# Mutating a helical minibinder against a TrfB repressor domain

The starting design was a 90-residue minibinder that sat with its first and third helices against a TrfB transcriptional repressor domain-containing protein from Comamonadaceae.

Target sequence: MKLGPLDPGEFAALHLIAVRIGRLSEARIAAARLVIQEGKTYKYAAELHHVTAQAVWNTVARMNALLSAYREAKTLEAAEAGTRPKRGQPRPRSAQKKPALHEERRANS

Starting binder sequence: DIEEILKELTELFEYAMEVIEKFEDGELSTAELAEHVGENAEHIFESYEDFKEYLEESGIDTEEYREELEDMEEFFEPMLILIEAAESEQ

Every structure and binding effect described here was computed, and none was measured.

From helix 1, the binder's Phe13 rested on target Gln54, Met17 on Tyr42, Ala53, Gln54 and Trp57, and Ile20 on Trp57. Binder Glu21 lay against target Thr41 and Tyr42 and hydrogen-bonded to the latter's backbone. Binder Glu24 hydrogen-bonded to target Tyr42 and Trp57, while Asp25 formed a salt bridge with target Lys2. From helix 3, Phe75 met target Gln54 and Trp57, and Pro78 touched Trp57.

## 1. Ile60Val and Pro78Leu

Adding Ile60Val and Pro78Leu to the binder was predicted to make binding tighter. Leu78 kept proline's contact with target Trp57 and also reached Asn58 and Ala61. Elsewhere on helix 3, Glu67 gained a salt bridge to target Arg28, Asp71 a backbone hydrogen bond with Asn58, and Glu74 a contact with Asn58.

Leucine suits a helix better than proline and may have helped seat this one. Binder position 60, in a loop, had no lasting target contact, but the mutations were not separated. Both entered the working design.

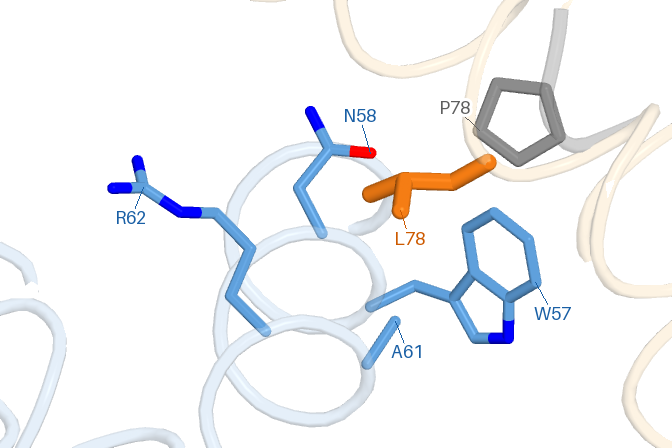
Pro78Leu beside target Trp57, Asn58, Ala61 and Arg62, with the old side chain gray, the new one orange and target residues blue. Throughout, dashed lines are the polar contacts of just the one model drawn; the discussion ignores those that don't recur across predictions.

## 2. Met17Val

With Met17Val, the binder was predicted to bind far more strongly than the working design. Valine touched the same target residues as methionine (Tyr42, Ala53, Gln54 and Trp57), but the pose shifted. Binder Glu14 now lay against target Lys43, though also near the like-charged Glu47. A compact hydrophobic side chain plausibly let helix 1 settle better onto this patch. Val17 was carried forward.

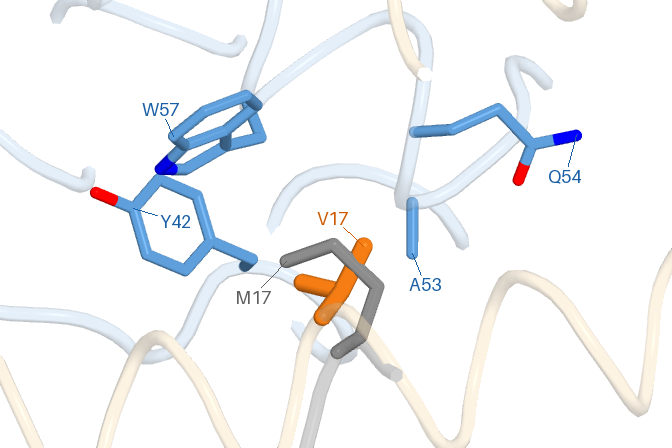
Met17Val with target Tyr42, Ala53, Gln54 and Trp57.

## 3. Phe13His and Glu21Lys

Phe13His with Glu21Lys seemed to hurt predicted binding badly. No reliable pose emerged, so there were no new contacts to read. In the working design, Phe13 rested on target Gln54, and Glu21 had a salt bridge to target Lys2 alongside its Thr41 and Tyr42 contacts. A lysine facing Lys2 could be repelled, though the histidine may have contributed too. Neither was kept.

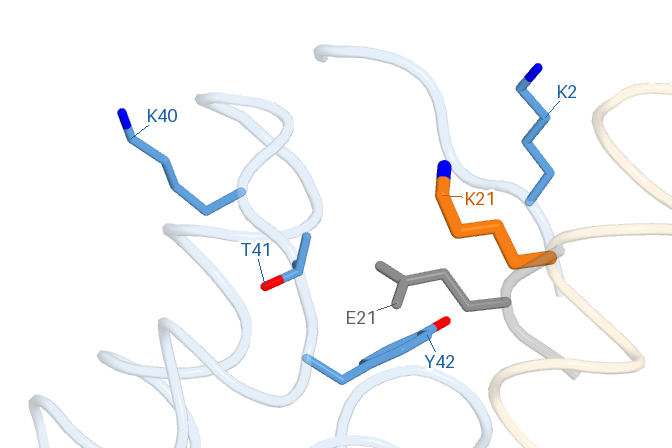
Glu21Lys with target Lys2, Lys40, Thr41 and Tyr42.

## 4. Asp25Ile and Met79Leu

With Asp25Ile and Met79Leu in place, binding was expected to stay about level with the working design. Ile25 gave up the salt bridge to target Lys2, while Leu79 only grazed target Trp57, as methionine had. That salt bridge therefore looked dispensable, perhaps because binder Glu21 also paired with Lys2. The working design stayed as it was.

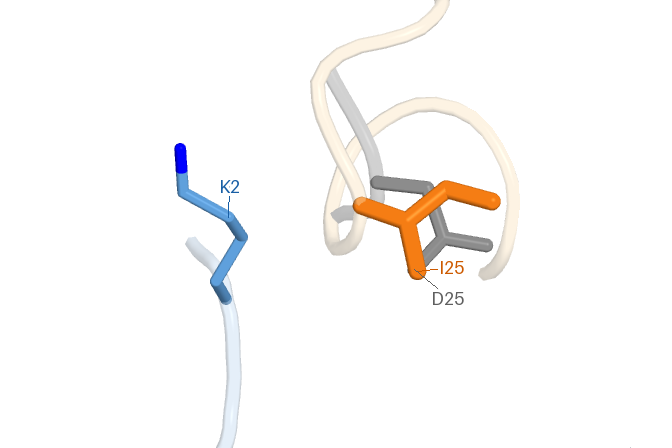
Asp25Ile with target Lys2.

## 5. Glu24Gln

The binder bearing Glu24Gln engaged the target less tightly than the working design in the prediction. Glu24 had lain against target Lys2 and Tyr42 and hydrogen-bonded to Tyr42 and Trp57, whereas glutamine retained only the bond to Tyr42. The two side chains are similar in size, so losing the charge and the Trp57 bond probably mattered in this setting. The mutation was not adopted.

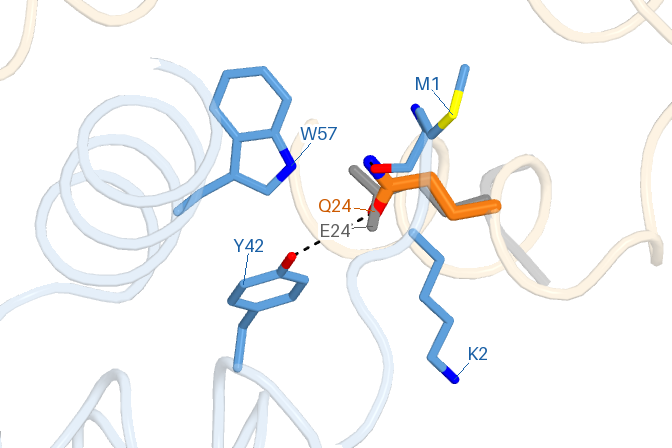
Glu24Gln with target Met1, Lys2, Tyr42 and Trp57.

## 6. Glu21Ser and Leu78Thr

Introducing Glu21Ser and Leu78Thr was predicted to weaken binding. Ser21 still touched target Tyr42 but lost the Lys2 salt bridge, the Thr41 contact and the backbone hydrogen bond. Thr78 held on to target Trp57 but no longer reached Asn58. Both shorter side chains covered less of the target, so either could have been responsible. Both were dropped.

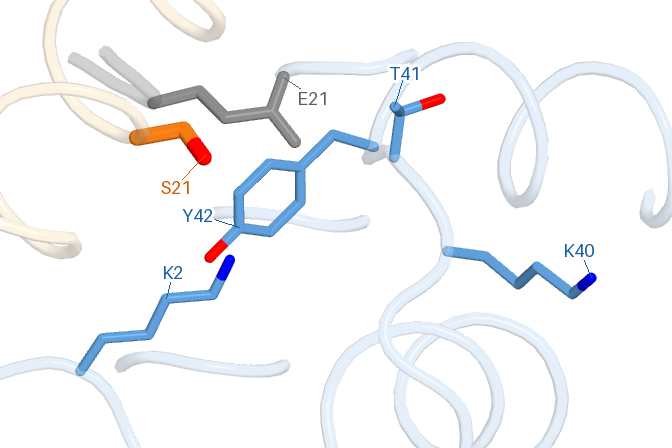
Glu21Ser with target Lys2, Lys40, Thr41 and Tyr42.

## 7. Glu21Arg, Asp71Ile and Phe75Met

The variant combining Glu21Arg, Asp71Ile and Phe75Met was computed to bind far more weakly than the working design. It could not be placed on the target with confidence. Arg21 reversed the charge facing target Lys2, Ile71 removed an acid that had paired with target Arg28, and Met75 replaced the ring lying on target Gln54 and Trp57. Any of these could have been costly, and none was retained.

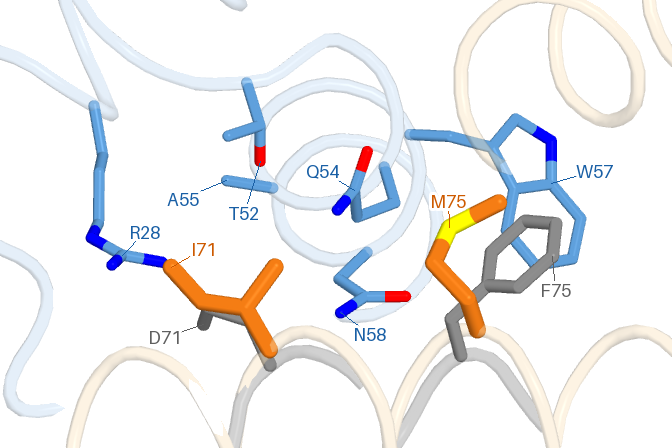
Asp71Ile and Phe75Met laid onto the earlier design's pose, with target Arg28, Thr52, Gln54, Ala55, Trp57 and Asn58.

## 8. Glu18Lys, Glu21Asp and Leu78Tyr

Together, Glu18Lys, Glu21Asp and Leu78Tyr looked roughly neutral for predicted binding. Lys18 lost a marginal contact with target Lys43. Asp21 preserved the Lys2 salt bridge and Tyr42 contact, but not the Thr41 contact or backbone bond, and binder Glu24 lost its hydrogen bonds to target Tyr42 and Trp57. Meanwhile, Tyr78 spread across target Trp57, Asn58 and Ala61, and binder Asp25 settled against Lys2. Gains and losses may have cancelled, and the working design was unchanged.

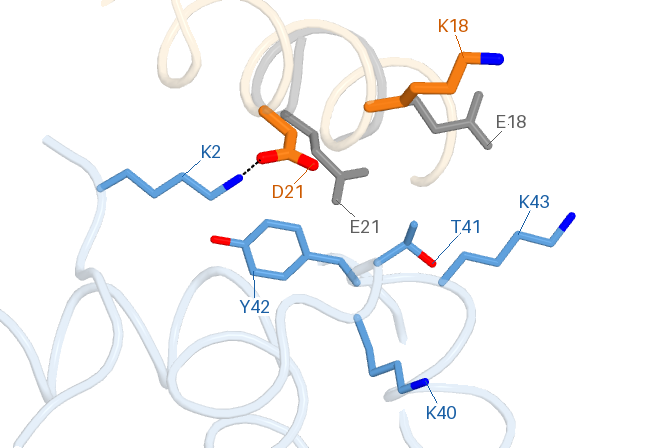
Glu21Asp and Glu18Lys with target Lys2, Lys40, Thr41, Tyr42 and Lys43.

## 9. Val17Lys and Leu78Val

Once Val17Lys and Leu78Val were included, binding was expected to fall sharply. The modelling found no convincing arrangement for the complex. Lysine would put a long, charged side chain where Val17 had fitted among target Tyr42, Ala53, Gln54 and Trp57. That seemed the likelier problem, although Val78 also shortened a side chain resting on target Trp57 and Asn58. The pair was discarded.

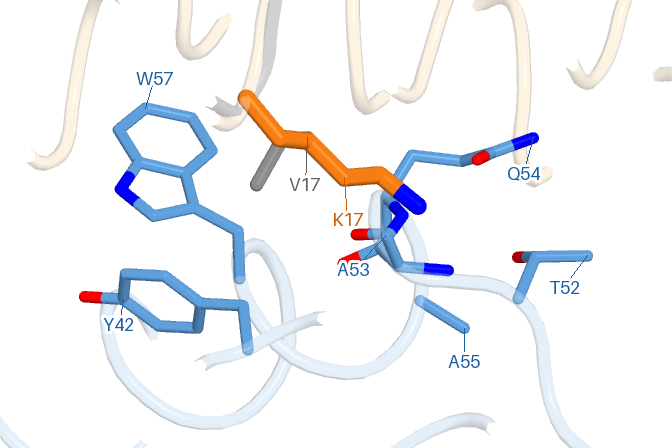
Val17Lys laid onto the earlier design's pose, with target Tyr42, Thr52, Ala53, Gln54, Ala55 and Trp57.

## 10. Glu14Asp, Asp25Pro and Asp71Glu

The binder carrying Glu14Asp, Asp25Pro and Asp71Glu was modelled as holding the target much less tightly than the working design. Asp14 left target Lys43 and only brushed Ala53, and Pro25 lost the Lys2 salt bridge. Glu71 kept its links to target Arg28 and Asn58 while adding a hydrogen bond to Thr52 and contact with Ala55. Binder Phe75 also reached Asn58.

Since other evidence suggested the salt bridge at 25 was expendable, proline's distortion of helix 1 was one possible cause, but the other mutations could not be cleared. None was kept.

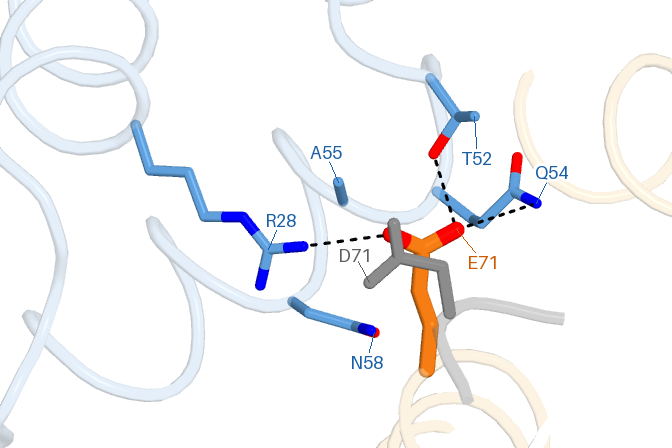
Asp71Glu with target Arg28, Thr52, Gln54, Ala55 and Asn58.

## 11. Glu21Asp, Glu24Asp and Glu67Lys

Adding Glu21Asp, Glu24Asp and Glu67Lys was predicted to make binding much weaker. Asp21 again kept only its contacts with target Lys2 and Tyr42. Asp24 lost the hydrogen bonds to target Tyr42 and Trp57 and engaged Met1 and Lys2 instead. Lys67 put a positive charge near target Arg28, where a salt bridge had been. Asp21 had been tolerated in variant 8, so suspicion fell more on the other two. The variant was set aside.

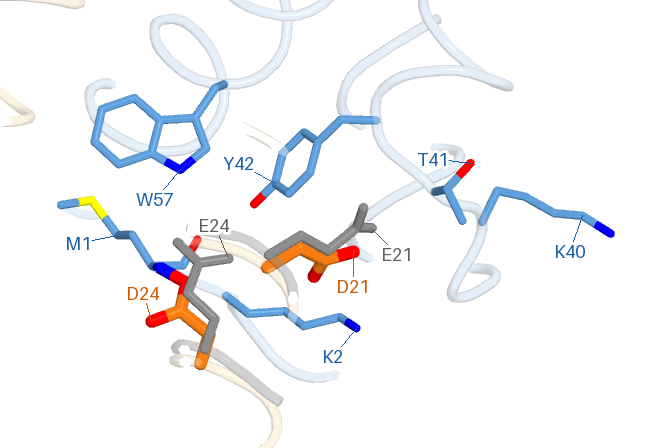
Glu24Asp and Glu21Asp with target Met1, Lys2, Lys40, Thr41, Tyr42 and Trp57.

## 12. Glu18Pro, Leu78Met and Leu82Met

With Glu18Pro, Leu78Met and Leu82Met, the binder was computed to bind far more weakly than the working design. Both methionines stayed on target Trp57, with Met78 trading Asn58 for Ala61 and Arg62. Pro18 had no stable target contact, and binder Glu14 came away from target Lys43 and Glu47. These modest changes did not readily explain the drop, but a proline within helix 1 may have disturbed the binding face. All three were left behind.

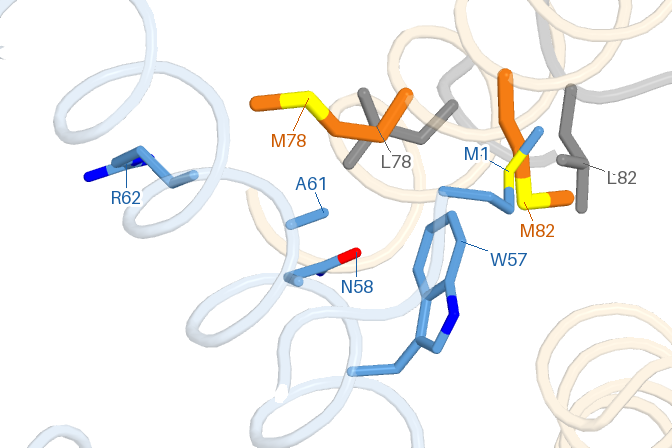
Leu78Met and Leu82Met with target Met1, Trp57, Asn58, Ala61 and Arg62.

## 13. Glu18His and Glu24Val

Glu18His with Glu24Val appeared to harm predicted binding severely. His18 lost only a faint contact with target Lys43. Val24 touched target Lys2 alone, lacking both the reach and the polar group to hydrogen-bond with Tyr42 or Trp57. That made position 24 the likelier source of the loss. Neither mutation went forward.

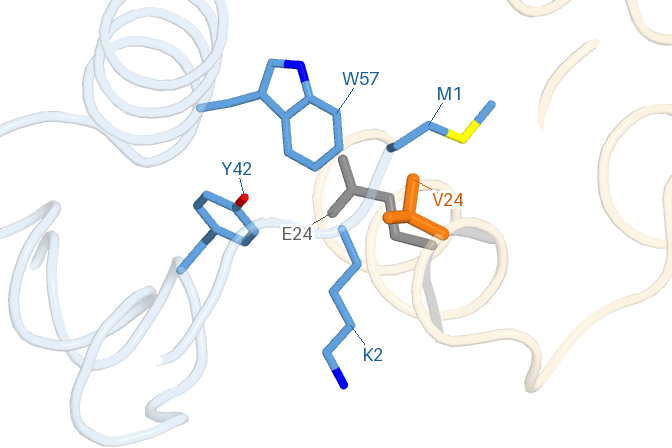
Glu24Val with target Met1, Lys2, Tyr42 and Trp57.

## 14. Phe13Tyr, Glu24Asp and Asp71Glu

For the Phe13Tyr, Glu24Asp and Asp71Glu variant, binding was expected to decrease greatly relative to the working design. Tyr13 stayed on target Gln54, although binder Val17 lost touch with it. Glu71 again kept its Arg28 and Asn58 links and added a hydrogen bond to target Thr52. Asp24 contacted only target Lys2, suggesting that the right charge was not enough without the length to reach Tyr42. Glu71 had also featured in an earlier large loss, so it remained a suspect. Nothing was adopted.

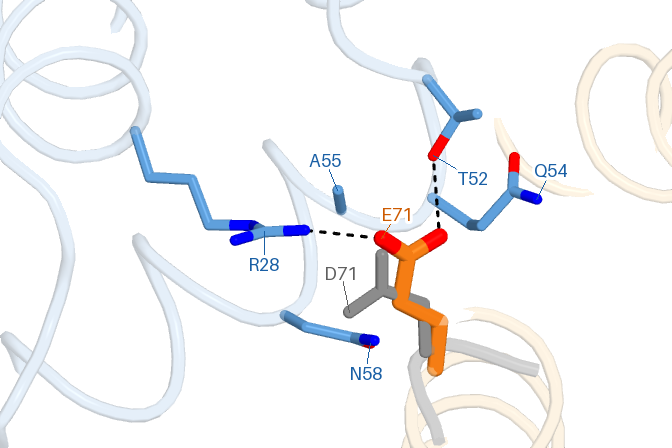
Asp71Glu with target Arg28, Thr52, Gln54, Ala55 and Asn58.

## 15. Phe13Gln

The binder bearing Phe13Gln was predicted to engage the target about as tightly as the working design. Glutamine maintained the contact with target Gln54 and added a hydrogen bond to it. An aromatic ring was apparently not essential opposite this polar neighbor, but Phe13 stayed in the working design.

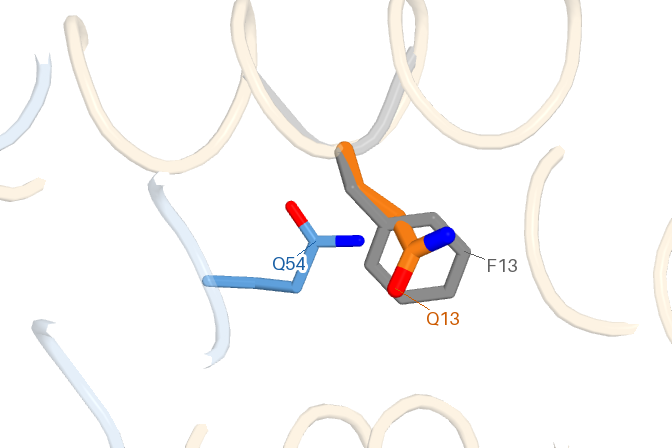
Phe13Gln with target Gln54.

## 16. Asp25His

Adding Asp25His was predicted to make no real difference to binding. The salt bridge with target Lys2 gave way to a glancing contact. As a single mutation, this supported the idea that the charge at binder position 25 contributed little. Asp25 was retained.

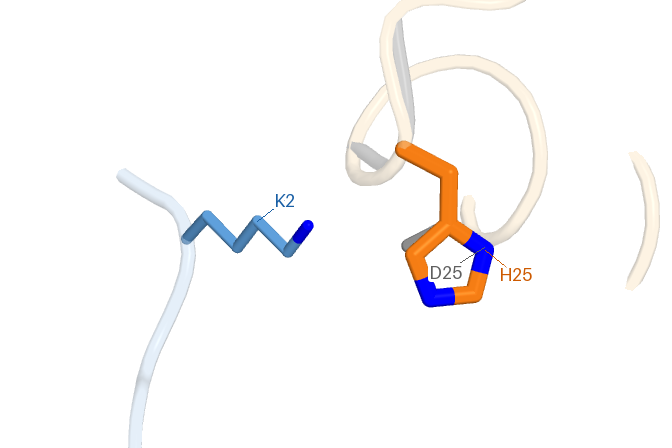
Asp25His with target Lys2.

## 17. Glu21Met and Asp25Asn

The Glu21Met and Asp25Asn variant was computed to bind much more weakly than the working design. Met21 touched only target Tyr42, and Asn25 scarcely met target Lys2, so neither salt bridge survived. Binder Glu24 also lost its hydrogen bonds, and Val17 its contact with target Gln54. Given the tolerance at position 25, losing Glu21, or both acids at once, was the probable cause. The pair was not kept.

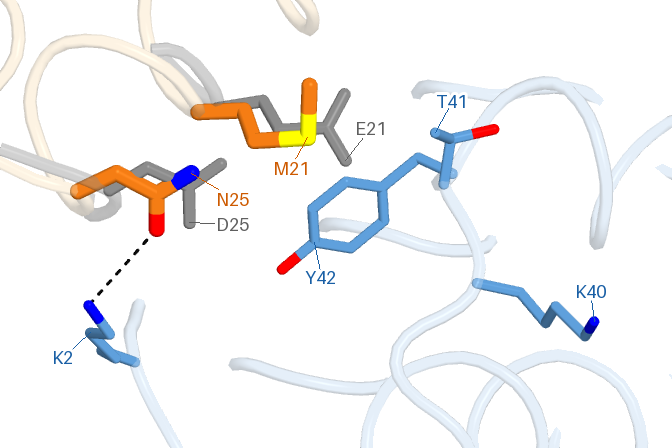
Glu21Met and Asp25Asn with target Lys2, Lys40, Thr41 and Tyr42.

## 18. Thr10Lys, Ile20Ala and Glu24Gln

The combination of Thr10Lys, Ile20Ala and Glu24Gln seemed to help predicted binding. Lys10 gave up threonine's slight contacts with target Thr52 and Gln54, while Ala20 still touched Trp57. Gln24 hydrogen-bonded to target Tyr42 and lay against Lys2 and Trp57. Binder Met79 moved onto Trp57 as Leu78 left it, and Glu21 lost its bond to the Tyr42 backbone.

Glu24Gln alone had been unfavorable, so its context mattered. The smaller Ala20 may have allowed repacking around target Trp57, though Lys10 could also have contributed. All three were carried forward.

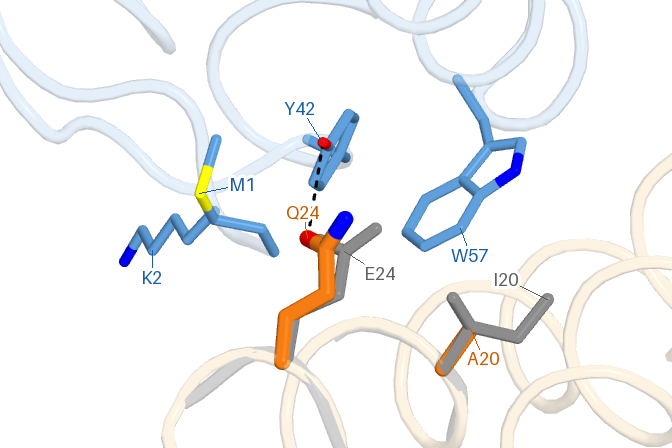
Glu24Gln and Ile20Ala with target Met1, Lys2, Tyr42 and Trp57.

## The final design and what the target favors

Variant 18 was the best overall, carrying Thr10Lys, Met17Val, Ile20Ala, Glu24Gln, Ile60Val and Pro78Leu. It had a confidently modelled interface and was predicted to bind far better than the starting design.

Final binder sequence: DIEEILKELKELFEYAVEVAEKFQDGELSTAELAEHVGENAEHIFESYEDFKEYLEESGVDTEEYREELEDMEEFFELMLILIEAAESEQ

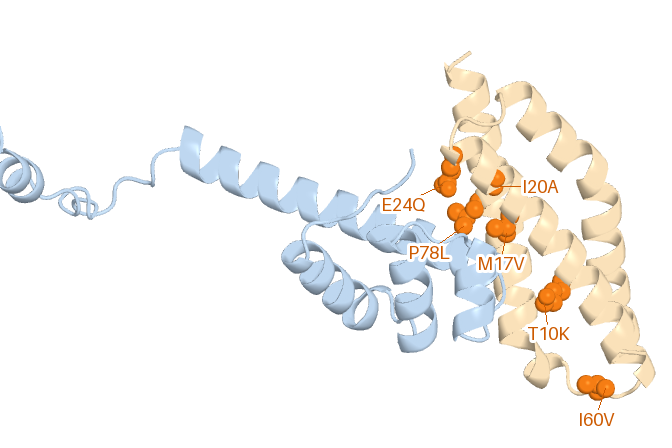
The final complex, with the target pale blue, the binder pale orange and side chains that differ from the start as orange spheres.

The predictions favored a compact hydrophobic residue at binder position 17, against target Tyr42, Ala53, Gln54 and Trp57. Valine there gave the clearest gain from a single mutation. Target Trp57 was further enclosed by binder Ala20, Phe75, Met79 and Leu82, with Leu78 alongside on Asn58 and Ala61.

Around that core, the predictions favored an acid at binder position 21, near target Lys2 and Tyr42, and a polar side chain at 24 long enough to hydrogen-bond with Tyr42. Glutamine served at 24 only in company with Ala20 and Lys10. On helix 3, the best design paired Glu67 and Asp71 with target Arg28, and Glu74 with Arg62, though none of these acids was tested alone. Binder positions 13 and 25 tolerated some variation.

The changes to avoid, all inferred from variants with several mutations, were positive charges at binder positions 17, 21 or 67, short side chains at 24, and prolines within helix 1.